A nanobody against a pneumococcal YebC/PmpR family regulator

The surface covered by this nanobody, on a YebC/PmpR family DNA-binding transcriptional regulator from Streptococcus pneumoniae, comprised an acidic helix, a partly hydrophobic patch of strands and several loops, including the C-terminal tail of the modelled chain. All structures and binding changes described here are computational predictions, not experimental observations.

Target sequence: TRPPANVRAAFGKNGGNMGASGSVSYLFDNKGVIVFGGEDADAVFEQLLEADVDVDDVEAQEGTITVYTAPTDLHKAIVALRESGIEEFQVTELEMIPQSEVELSGEALETFEKLYSVLEDDEDVQKIYTNVDGF

Starting nanobody: QVQLVETGGGLVQAGGSLRLSCATSGFTYKNARMGWYRQAPGKERELVASIMYTGYPKYADSVKGRFTISRDNAKNTISLEMNSLKPDDTAVYYCNIRKHNPPRIENWGQGTQVTVSS

In silico complex, binder last:
């Protein structure tokens, strides 16, 4: 088969697959993703619920808040957050988020990183998605 | 809070060497990619070298063979050994750390000036 123009790859022990565009999309969910500076995930979650945003999760880590929404609610979430006084966003995108993650270490991680690097340099590969935790 | 602190910049004669170091703290994604970028006046910031957690490096063509990136995970540091420096290497050098998987959170250092005189 000819190389696909938009290859997505998921790698990890017992769950990773690589193939033609779309062949591993069932391992991921499409979500709205918003990232900005903040500390209080619960307050942000409550604000978004009050604005009728379909919020899947709000996480706080390293002085940063990450909001996951239904893909159709990304814009509504951005508006609600701007109205609450948040003006700068590091990320506002639709992204493929893995349904579950695997931890790799040692030789397995080394092998994975080399493969990832090869894929990054492949001009036929436009995006790489992985389920490797902490990656 | 995430901090990246660059050291080792300065003024050096063409043909000379410098070693940059970057210490990081507060970044919790252990398999993050780290790297060095540079920006000369009037130019866009460009990748110089990056390195993955297990030590797999990548270099810009313009520095290949002259620069070596290394990573010490026990100290949360990366280093850039710069040899055979040219005036064209003059720039502010920035340390970077970033996730591979979305959300692609990244952080930058404040930069360190490297000046190579002819």
């Amino acid at each position: 088969t000819r190389p696909p123009a938009n290859v997505r790859a998921a790698f990890g022990k017992n769950g990773g697959n690589m193939g033609a565009s779309g062949s591993v999309s069932y391992l991921f969910d499409n979500k709205g993703v918003i990232v900005f500076g903040g500390e209080d995930a619960d307050a942000v979650f409550e604000q978004l619920l009050e604005a009728d945003v379909d919020v899947d999760d709000v996480e706080a880590q390293e002085g940063t808040i990450t909001v996951y929404t239904a893909p159709t609610d990304l814009h509504k979430a951005i508006v609600a957050l701007r109205e609450s006084g948040i003006e700068e966003f590091q990320v506002t995108e639709l992204e493929m988020i893995p349904q579950s993650e695997v931890e790799l270490s040692g030789e397995a991680l080394e092998t994975f990183e080399k493969l990832y690097s090869v894929l990054e340099d492949d001009e036929d590969v436009q995006k790489i998605y992985t389920n490797v935790d902490g990656f | 809070q995430v901090q990246l602190v660059e050291t080792g910049g300065g003024l050096v004669q063409a043909g000379g060497s410098l070693r940059l170091s970057c210490a990081t703290s507060g970044f919790t994604y252990k398999n993050a990619r780290m790297g060095w970028y540079r920006q000369a006046p009037g130019k866009e910031r460009e990748l110089v070298a990056s390195i993955m957690y297990t030590g797999y490096p990548k270099y810009a063509d313009s520095v290949k063979g002259r620069f070596t990136i290394s990573r010490d995970n026990a100290k949360n540091t990366i280093s850039l050994e710069m040899n055979s420096l040219k005036p064209d290497d003059t720039a502010v050098y920035y340390c970077n750390i970033r996730k591979h998987n979305p959300p692609r959170i990244e952080n930058w250092g404040q930069g360190t000036q490297v000046t190579v005189s002819s």

Numbering is sequential along each chain, not by an antibody scheme. At the start, the binder's CDR1 reached from target Q61 and E62 to the tail at G134 and F135. CDR2 lay along the helix from target L109 to D121, and CDR3 ran from the tail across the strands. Each step mutated the reference, meaning the best design so far, and was judged against it. Mutations always refer to the binder.

Step 1. F27L/N101G/P102V was predicted to weaken binding greatly. In CDR3, N101 had hydrogen-bonded to target T130, V132 and F135, and P102 had rested on target E95, whereas F27 in CDR1 only grazed target E62. The variant could not be placed reliably. Adding a glycine and removing the neighbouring proline may have left CDR3 too flexible.

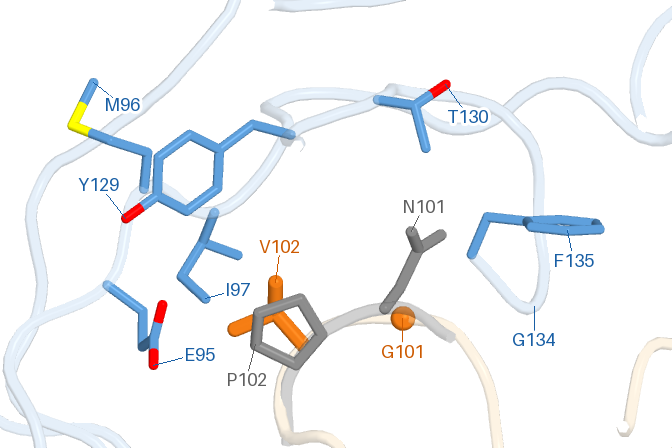
N101G and P102V near target E95, Y129, T130 and F135, with old side chains in gray, new ones in orange and target residues in blue. Dashes in these pictures mark polar contacts in a single prediction; some don't hold up in repeat predictions, and the text doesn't count them.

Step 2. T54S/Y56F/H100N was predicted to strengthen binding, and became the reference. In CDR2, S54 kept the threonine's hydrogen bonds to target E113 while packing only on E110. F56 traded the tyrosine's contact with target S117 for E110 and E113 and retained K114, plausibly laying its ring on the aliphatic stems of these charged residues. In CDR3, N100 preserved the histidine's contacts and added a backbone hydrogen bond to target Y116. The gain could not be assigned to any one mutation.

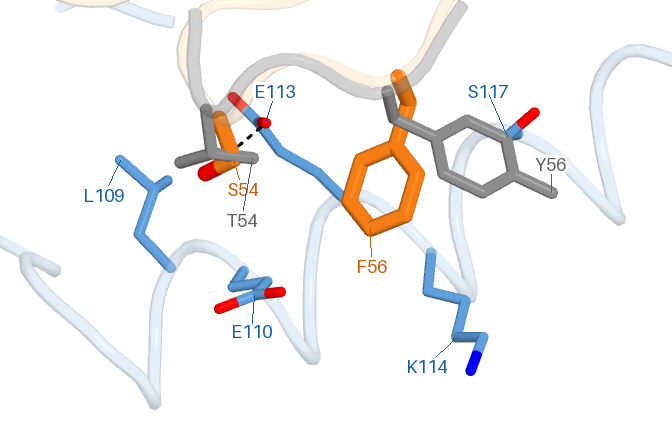
T54S and Y56F beside target L109, E110, E113, K114 and S117.

Step 3. T28S/N100L/I105F was predicted to be strongly deleterious. S28 in CDR1 lost the threonine's packing on target Q61. L100 still engaged target Y116 but no longer held F135, from which binder N31 also came away. F105 in CDR3 kept target V35 and reached T64, so a loosened grip on the tail seemed the likelier problem.

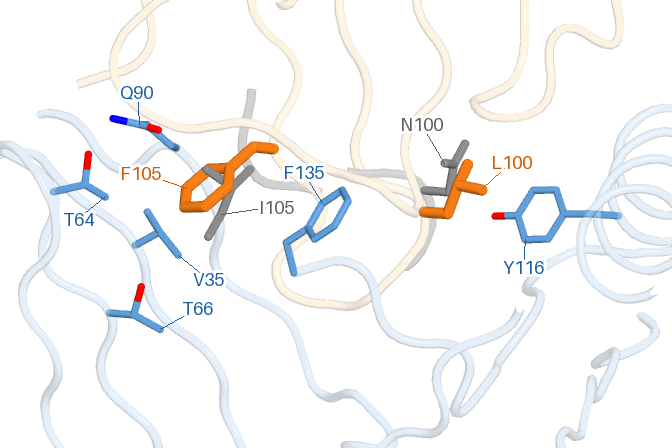
N100L and I105F with target V35, T64, Y116 and F135.

Step 4. F27Y/N101R/P103M was predicted to weaken binding substantially. There were new contacts: Y27 hydrogen-bonded to target Q61, and R101 formed a salt bridge with target E101 while keeping hydrogen bonds to the target backbone. However, M103 left the proline's seat on target V33 and V35, touching V91 and E95 instead, and binder M52 lost target Y116 and F135. The polar gains apparently did not repay the lost packing.

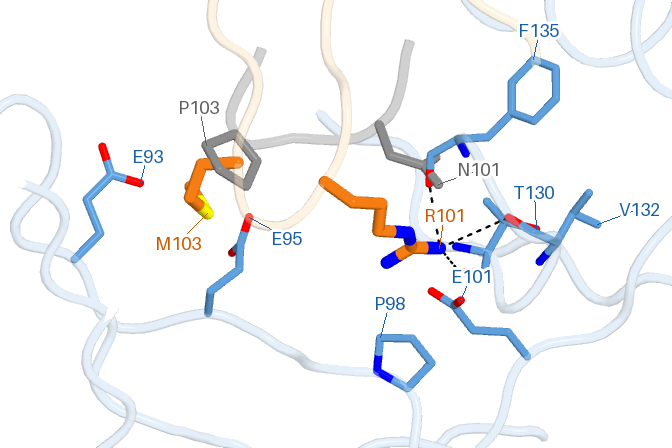
N101R and P103M near target E95, E101, T130 and F135, with the old binder laid onto the new pose.

Step 5. For T28S/N31I/K58H/P103I, the prediction was much weaker binding. The pose shifted, and although S28 hydrogen-bonded to target Q61 and E62, the other sites suffered. I31 in CDR1 merely brushed target G134, where the asparagine had made a backbone hydrogen bond and packed on L109 and F135. H58 in CDR2 lost the lysine's salt bridges to target E120 and D121, and I103 kept V33 but not V35 or V91.

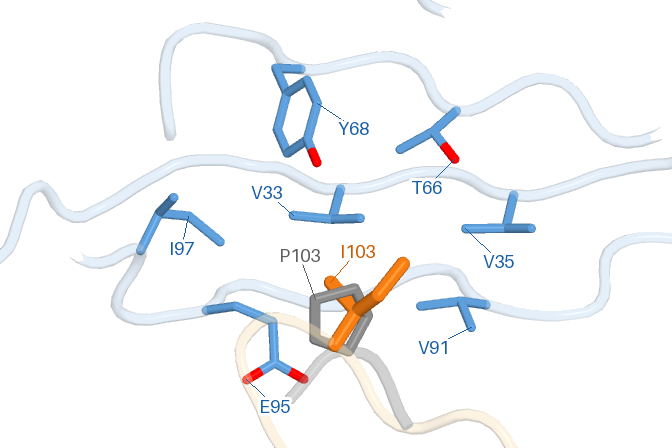
P103I among target V33, V35 and V91.

Step 6. Y29Q/M52S/P102N/E106S was predicted to be highly deleterious, and no dependable complex emerged. In the reference, Y29 lay on target G134, M52 on E113, Y116 and F135, and P102 on E95 and Y129, while the backbone of E106 bonded to target Q90. Serine was probably too short to span helix and tail as the methionine had.

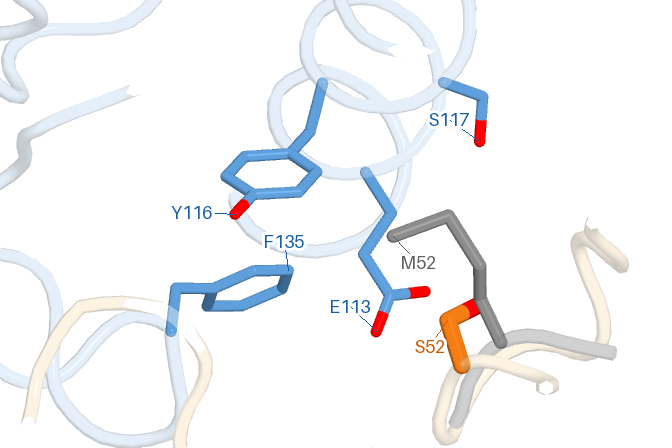
M52S facing target E113, Y116, S117 and F135.

Step 7. G26L/Y29S/Y53H/N101I was predicted to weaken binding severely, leaving the pose unresolved. G26 had hardly touched the target, but the two tyrosines had covered target G134 and L109, and their replacements offered less hydrophobic surface. Isoleucine at 101 also could not reproduce the asparagine's side-chain hydrogen bonds around target T130.

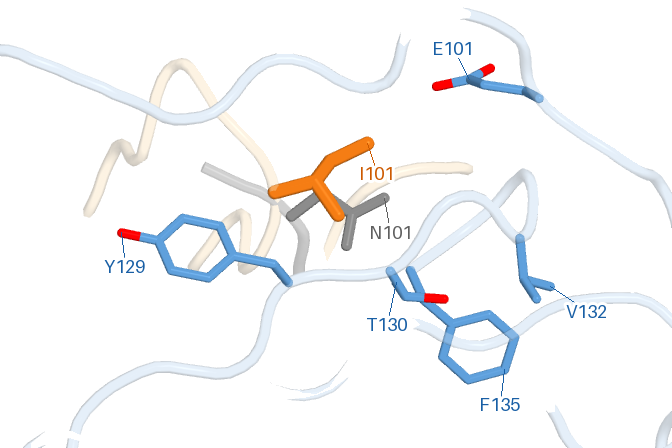
N101I near target Y129, T130, V132 and F135.

Step 8. R33Y/K58H/I105V was predicted to be markedly deleterious. Y33 in CDR1 replaced the arginine's salt bridge to target E120 with a hydrogen bond and packing, H58 only skimmed target D121, and the shorter V105 fell away from target V35. Binder R98 picked up a salt bridge to E120, but this evidently did not compensate. Histidine, shorter than lysine and mostly uncharged, seemed a poor partner for the acidic end of the helix.

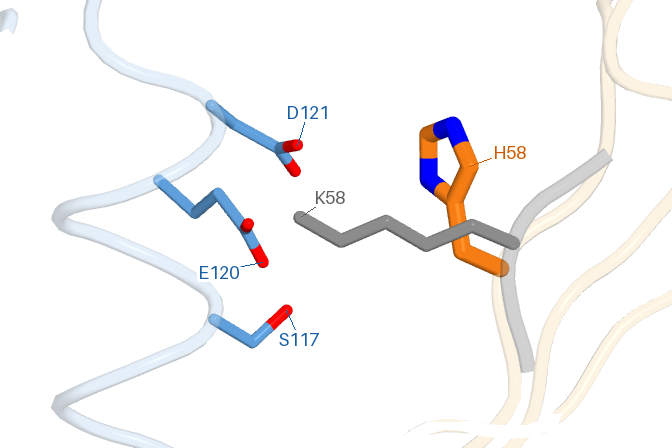
K58H opposite target S117, E120 and D121.

Step 9. A large loss of binding was predicted for R33H/K58Q/N101I/P102K. No trustworthy pose was found. The mutations removed the positive charges that had paired with target E120 and D121, along with the asparagine bonded to target T130 and the proline resting on Y129. Either the helix contacts or the CDR3 changes could have accounted for the result.

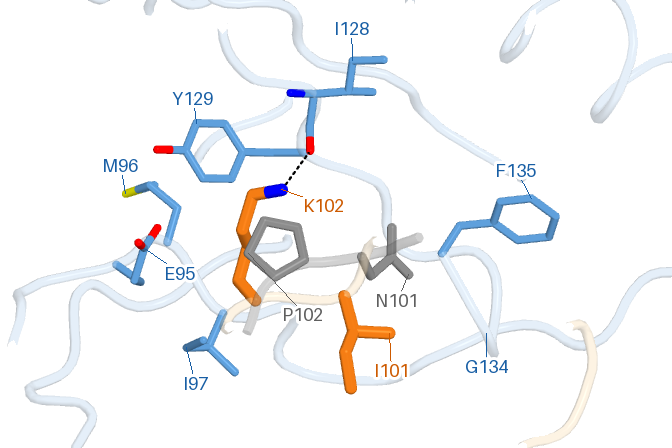
N101I and P102K near target E95, I97, Y129 and F135.

Step 10. T28S/N101Y/E106D was predicted to weaken binding considerably. S28 lost target Q61, and D106 lacked the glutamate's backbone hydrogen bond to target Q90. Y101 packed on target G134 and F135 but made none of the asparagine's hydrogen bonds, and binder N31 lost its backbone bond to G134. The ring may have been too bulky to sit beside the tail without disturbing it.

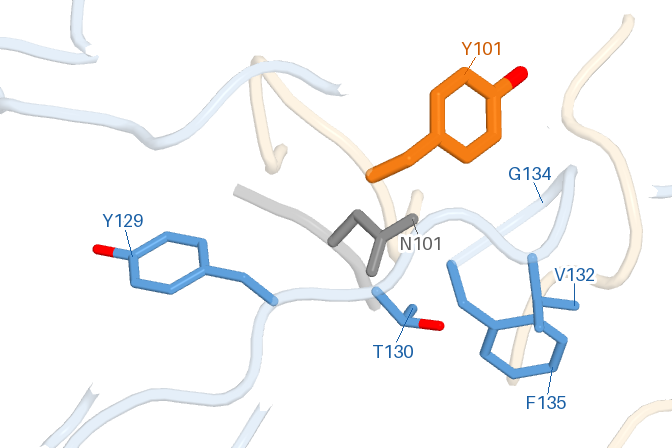
N101Y against target T130, V132, G134 and F135.

Step 11. F27Y/N31D/N101Y/E106W was predicted to be very deleterious, with no convincing placement of the binder. F27 had made no lasting contact, and E106 had bonded through its backbone. Besides bringing a tyrosine back to 101, the variant put a negative charge where N31 had packed on target L109 and F135, a change unlikely to suit this acidic neighbourhood.

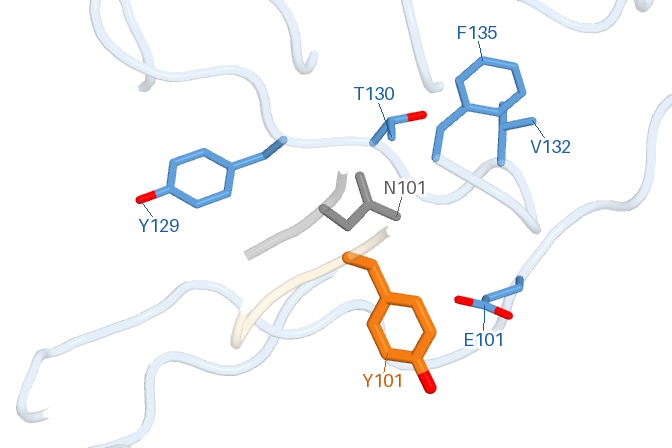
N101Y with target E101, Y129, T130, V132 and F135.

Step 12. G26L/F56I/R104K was predicted to weaken binding, though less drastically. G26 and R104 had been marginal at the interface, and neither replacement made a steady contact. I56 retained target E113 and K114 but lost E110, suggesting that a flat ring covered the helix better. Binder N31 also lost its hold on the target's tail, which the local changes did not readily explain.

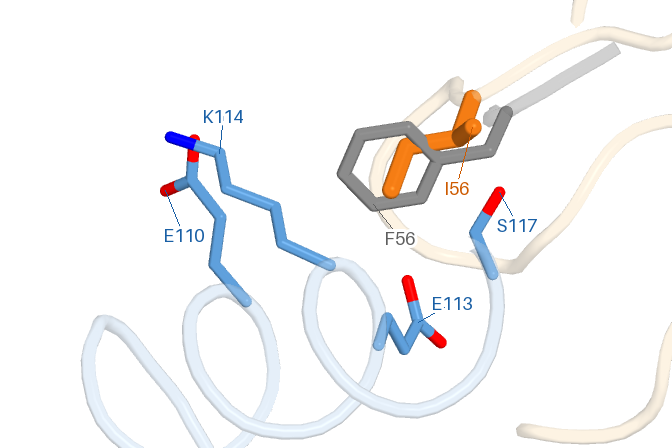
F56I over target E110, E113, K114 and S117.

Step 13. G26Y/P102L/R104Q/I105F was predicted to weaken binding sharply, and the binder found no well-defined position. G26 and R104 had contributed little contact, whereas P102 and I105 had packed on the target's strands, at E95 and Y129 and at V35 respectively. Both replacements were hydrophobic, so loop shape may have mattered more than hydrophobicity alone.

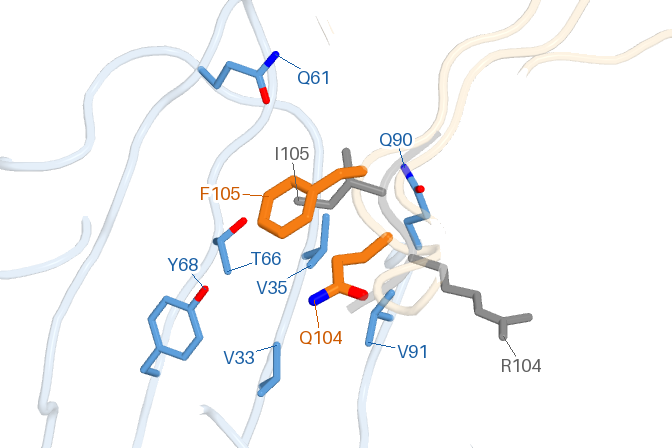
R104Q and I105F near target V33, V35, Q90 and V91, with the variant laid onto the earlier design's pose.

Step 14. N31H/N101S/R104Y/E106Q was predicted to be beneficial, and became the reference, retaining the step 2 mutations. H31 kept the packing on target L109 and the backbone bond to G134, though not the contact with F135. S101 gave up the asparagine's hydrogen bonds and only lightly touched the target, while binder N100 gained a hydrogen bond to the backbone of target F135. Y104 remained peripheral, and Q106 preserved the backbone bond to target Q90. These contacts did not clearly explain the gain, but they indicated that the N101 network was dispensable in this setting.

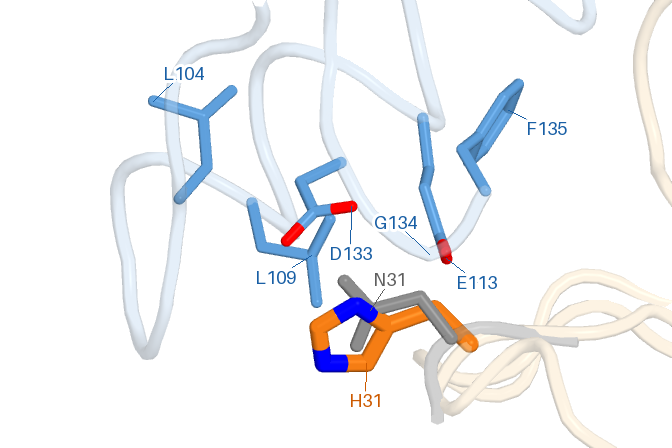
N31H beside target L109, D133, G134 and F135.

Step 15. G26R/S54R/K58Y/Y104G was predicted to be strongly deleterious and gave no credible pose. Positions 26 and 104 had been at the fringe of the interface. S54, however, had sat close against target E110 and E113, where arginine may have been too large despite its complementary charge. Tyrosine at 58 could not replace the salt bridges to target E120 and D121.

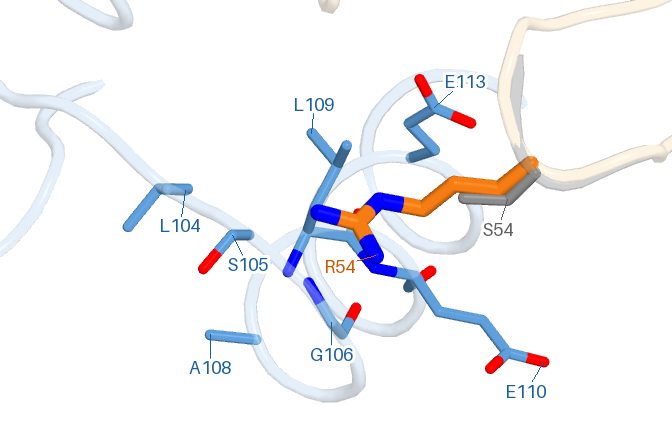
S54R near target L109, E110 and E113, with the variant laid onto the earlier design's pose.

Step 16. With T28S/S54Q/N100G/I105L, binding was predicted to weaken greatly, and the arrangement of the complex was uncertain. T28 had bonded to target Q61 and I105 had packed on V35. Glycine removed the N100 side chain that engaged target Y116 and F135, while glutamine, like arginine before it, may have crowded the helix at position 54.

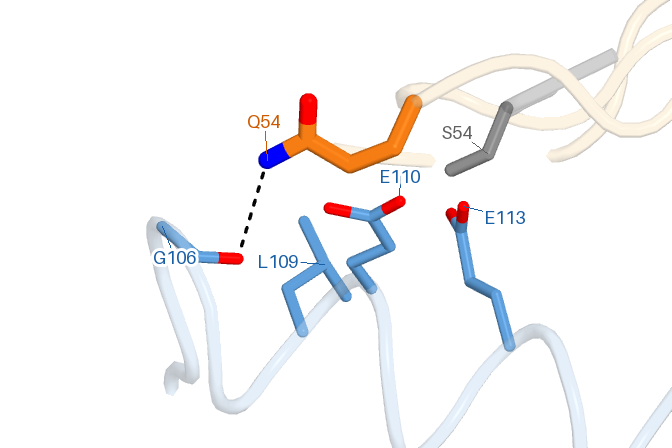
S54Q next to target L109, E110 and E113.

Step 17. K30T/M52K/Y53N/P103N was predicted to be severely deleterious, with no reliable binding mode. K30 had bonded to target G134 through its backbone, which threonine could in principle also do. The other mutations put charged or polar groups where M52 had met target F135, Y53 had met L109 and P103 had met V33 and V91, probably sacrificing hydrophobic packing across the site.

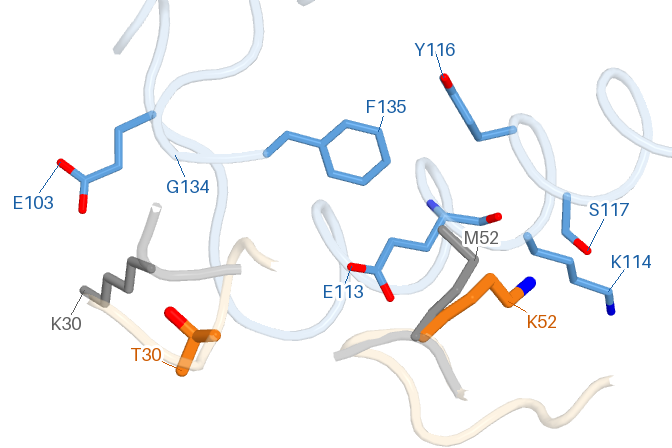
M52K and K30T near target E113, Y116, G134 and F135, with the variant laid onto the earlier design's pose.

The best design overall came from step 14 and carried N31H/T54S/Y56F/H100N/N101S/R104Y/E106Q. It was predicted to bind more strongly than the starting nanobody, although its interface was modelled with only moderate confidence.

Final nanobody: QVQLVETGGGLVQAGGSLRLSCATSGFTYKHARMGWYRQAPGKERELVASIMYSGFPKYADSVKGRFTISRDNAKNTISLEMNSLKPDDTAVYYCNIRKNSPPYIQNWGQGTQVTVSS

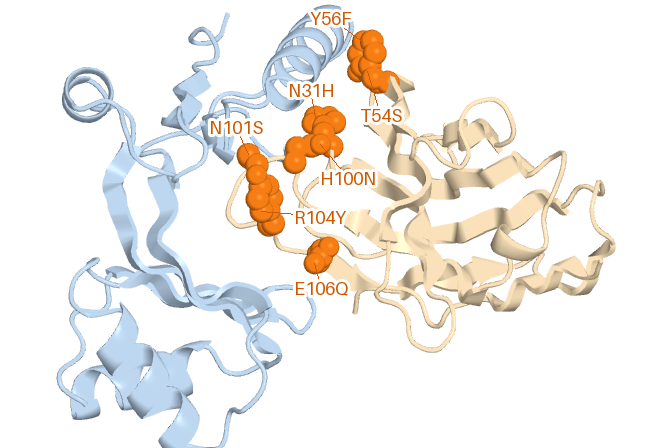
The whole final complex, with the target in pale blue, the binder in pale orange and side chains that differ from the start as orange spheres.

Because every step combined mutations, the preferences at individual positions remain inferences. Along the target's helix, the predictions favored a small hydroxyl residue at binder 54 to bond with E113, an aromatic ring at 56 over E110, E113 and K114, and the long cations R33 and K58 opposite E120 and D121. They also favored keeping binder M52 against target E113 and F135, and Y53 on target L109.

At the target's tail, the favored arrangement had the CDR1 backbone bonded to G134, histidine or asparagine at binder 31, asparagine at 100 engaging target Y116 and F135, and a small polar residue, serine or asparagine, at 101. On the target's strands, it retained binder P102 against E95 and Y129, P103 on V33 and V91, and I105 on V35, with T28 meeting target Q61 at the edge.

The changes to avoid, according to the predictions, were removing the charge at binder 33 or 58, replacing either CDR3 proline, introducing long side chains at 54, placing glycine or bulky residues at 101, and making the hydrophobic contacts at 52 and 53 polar.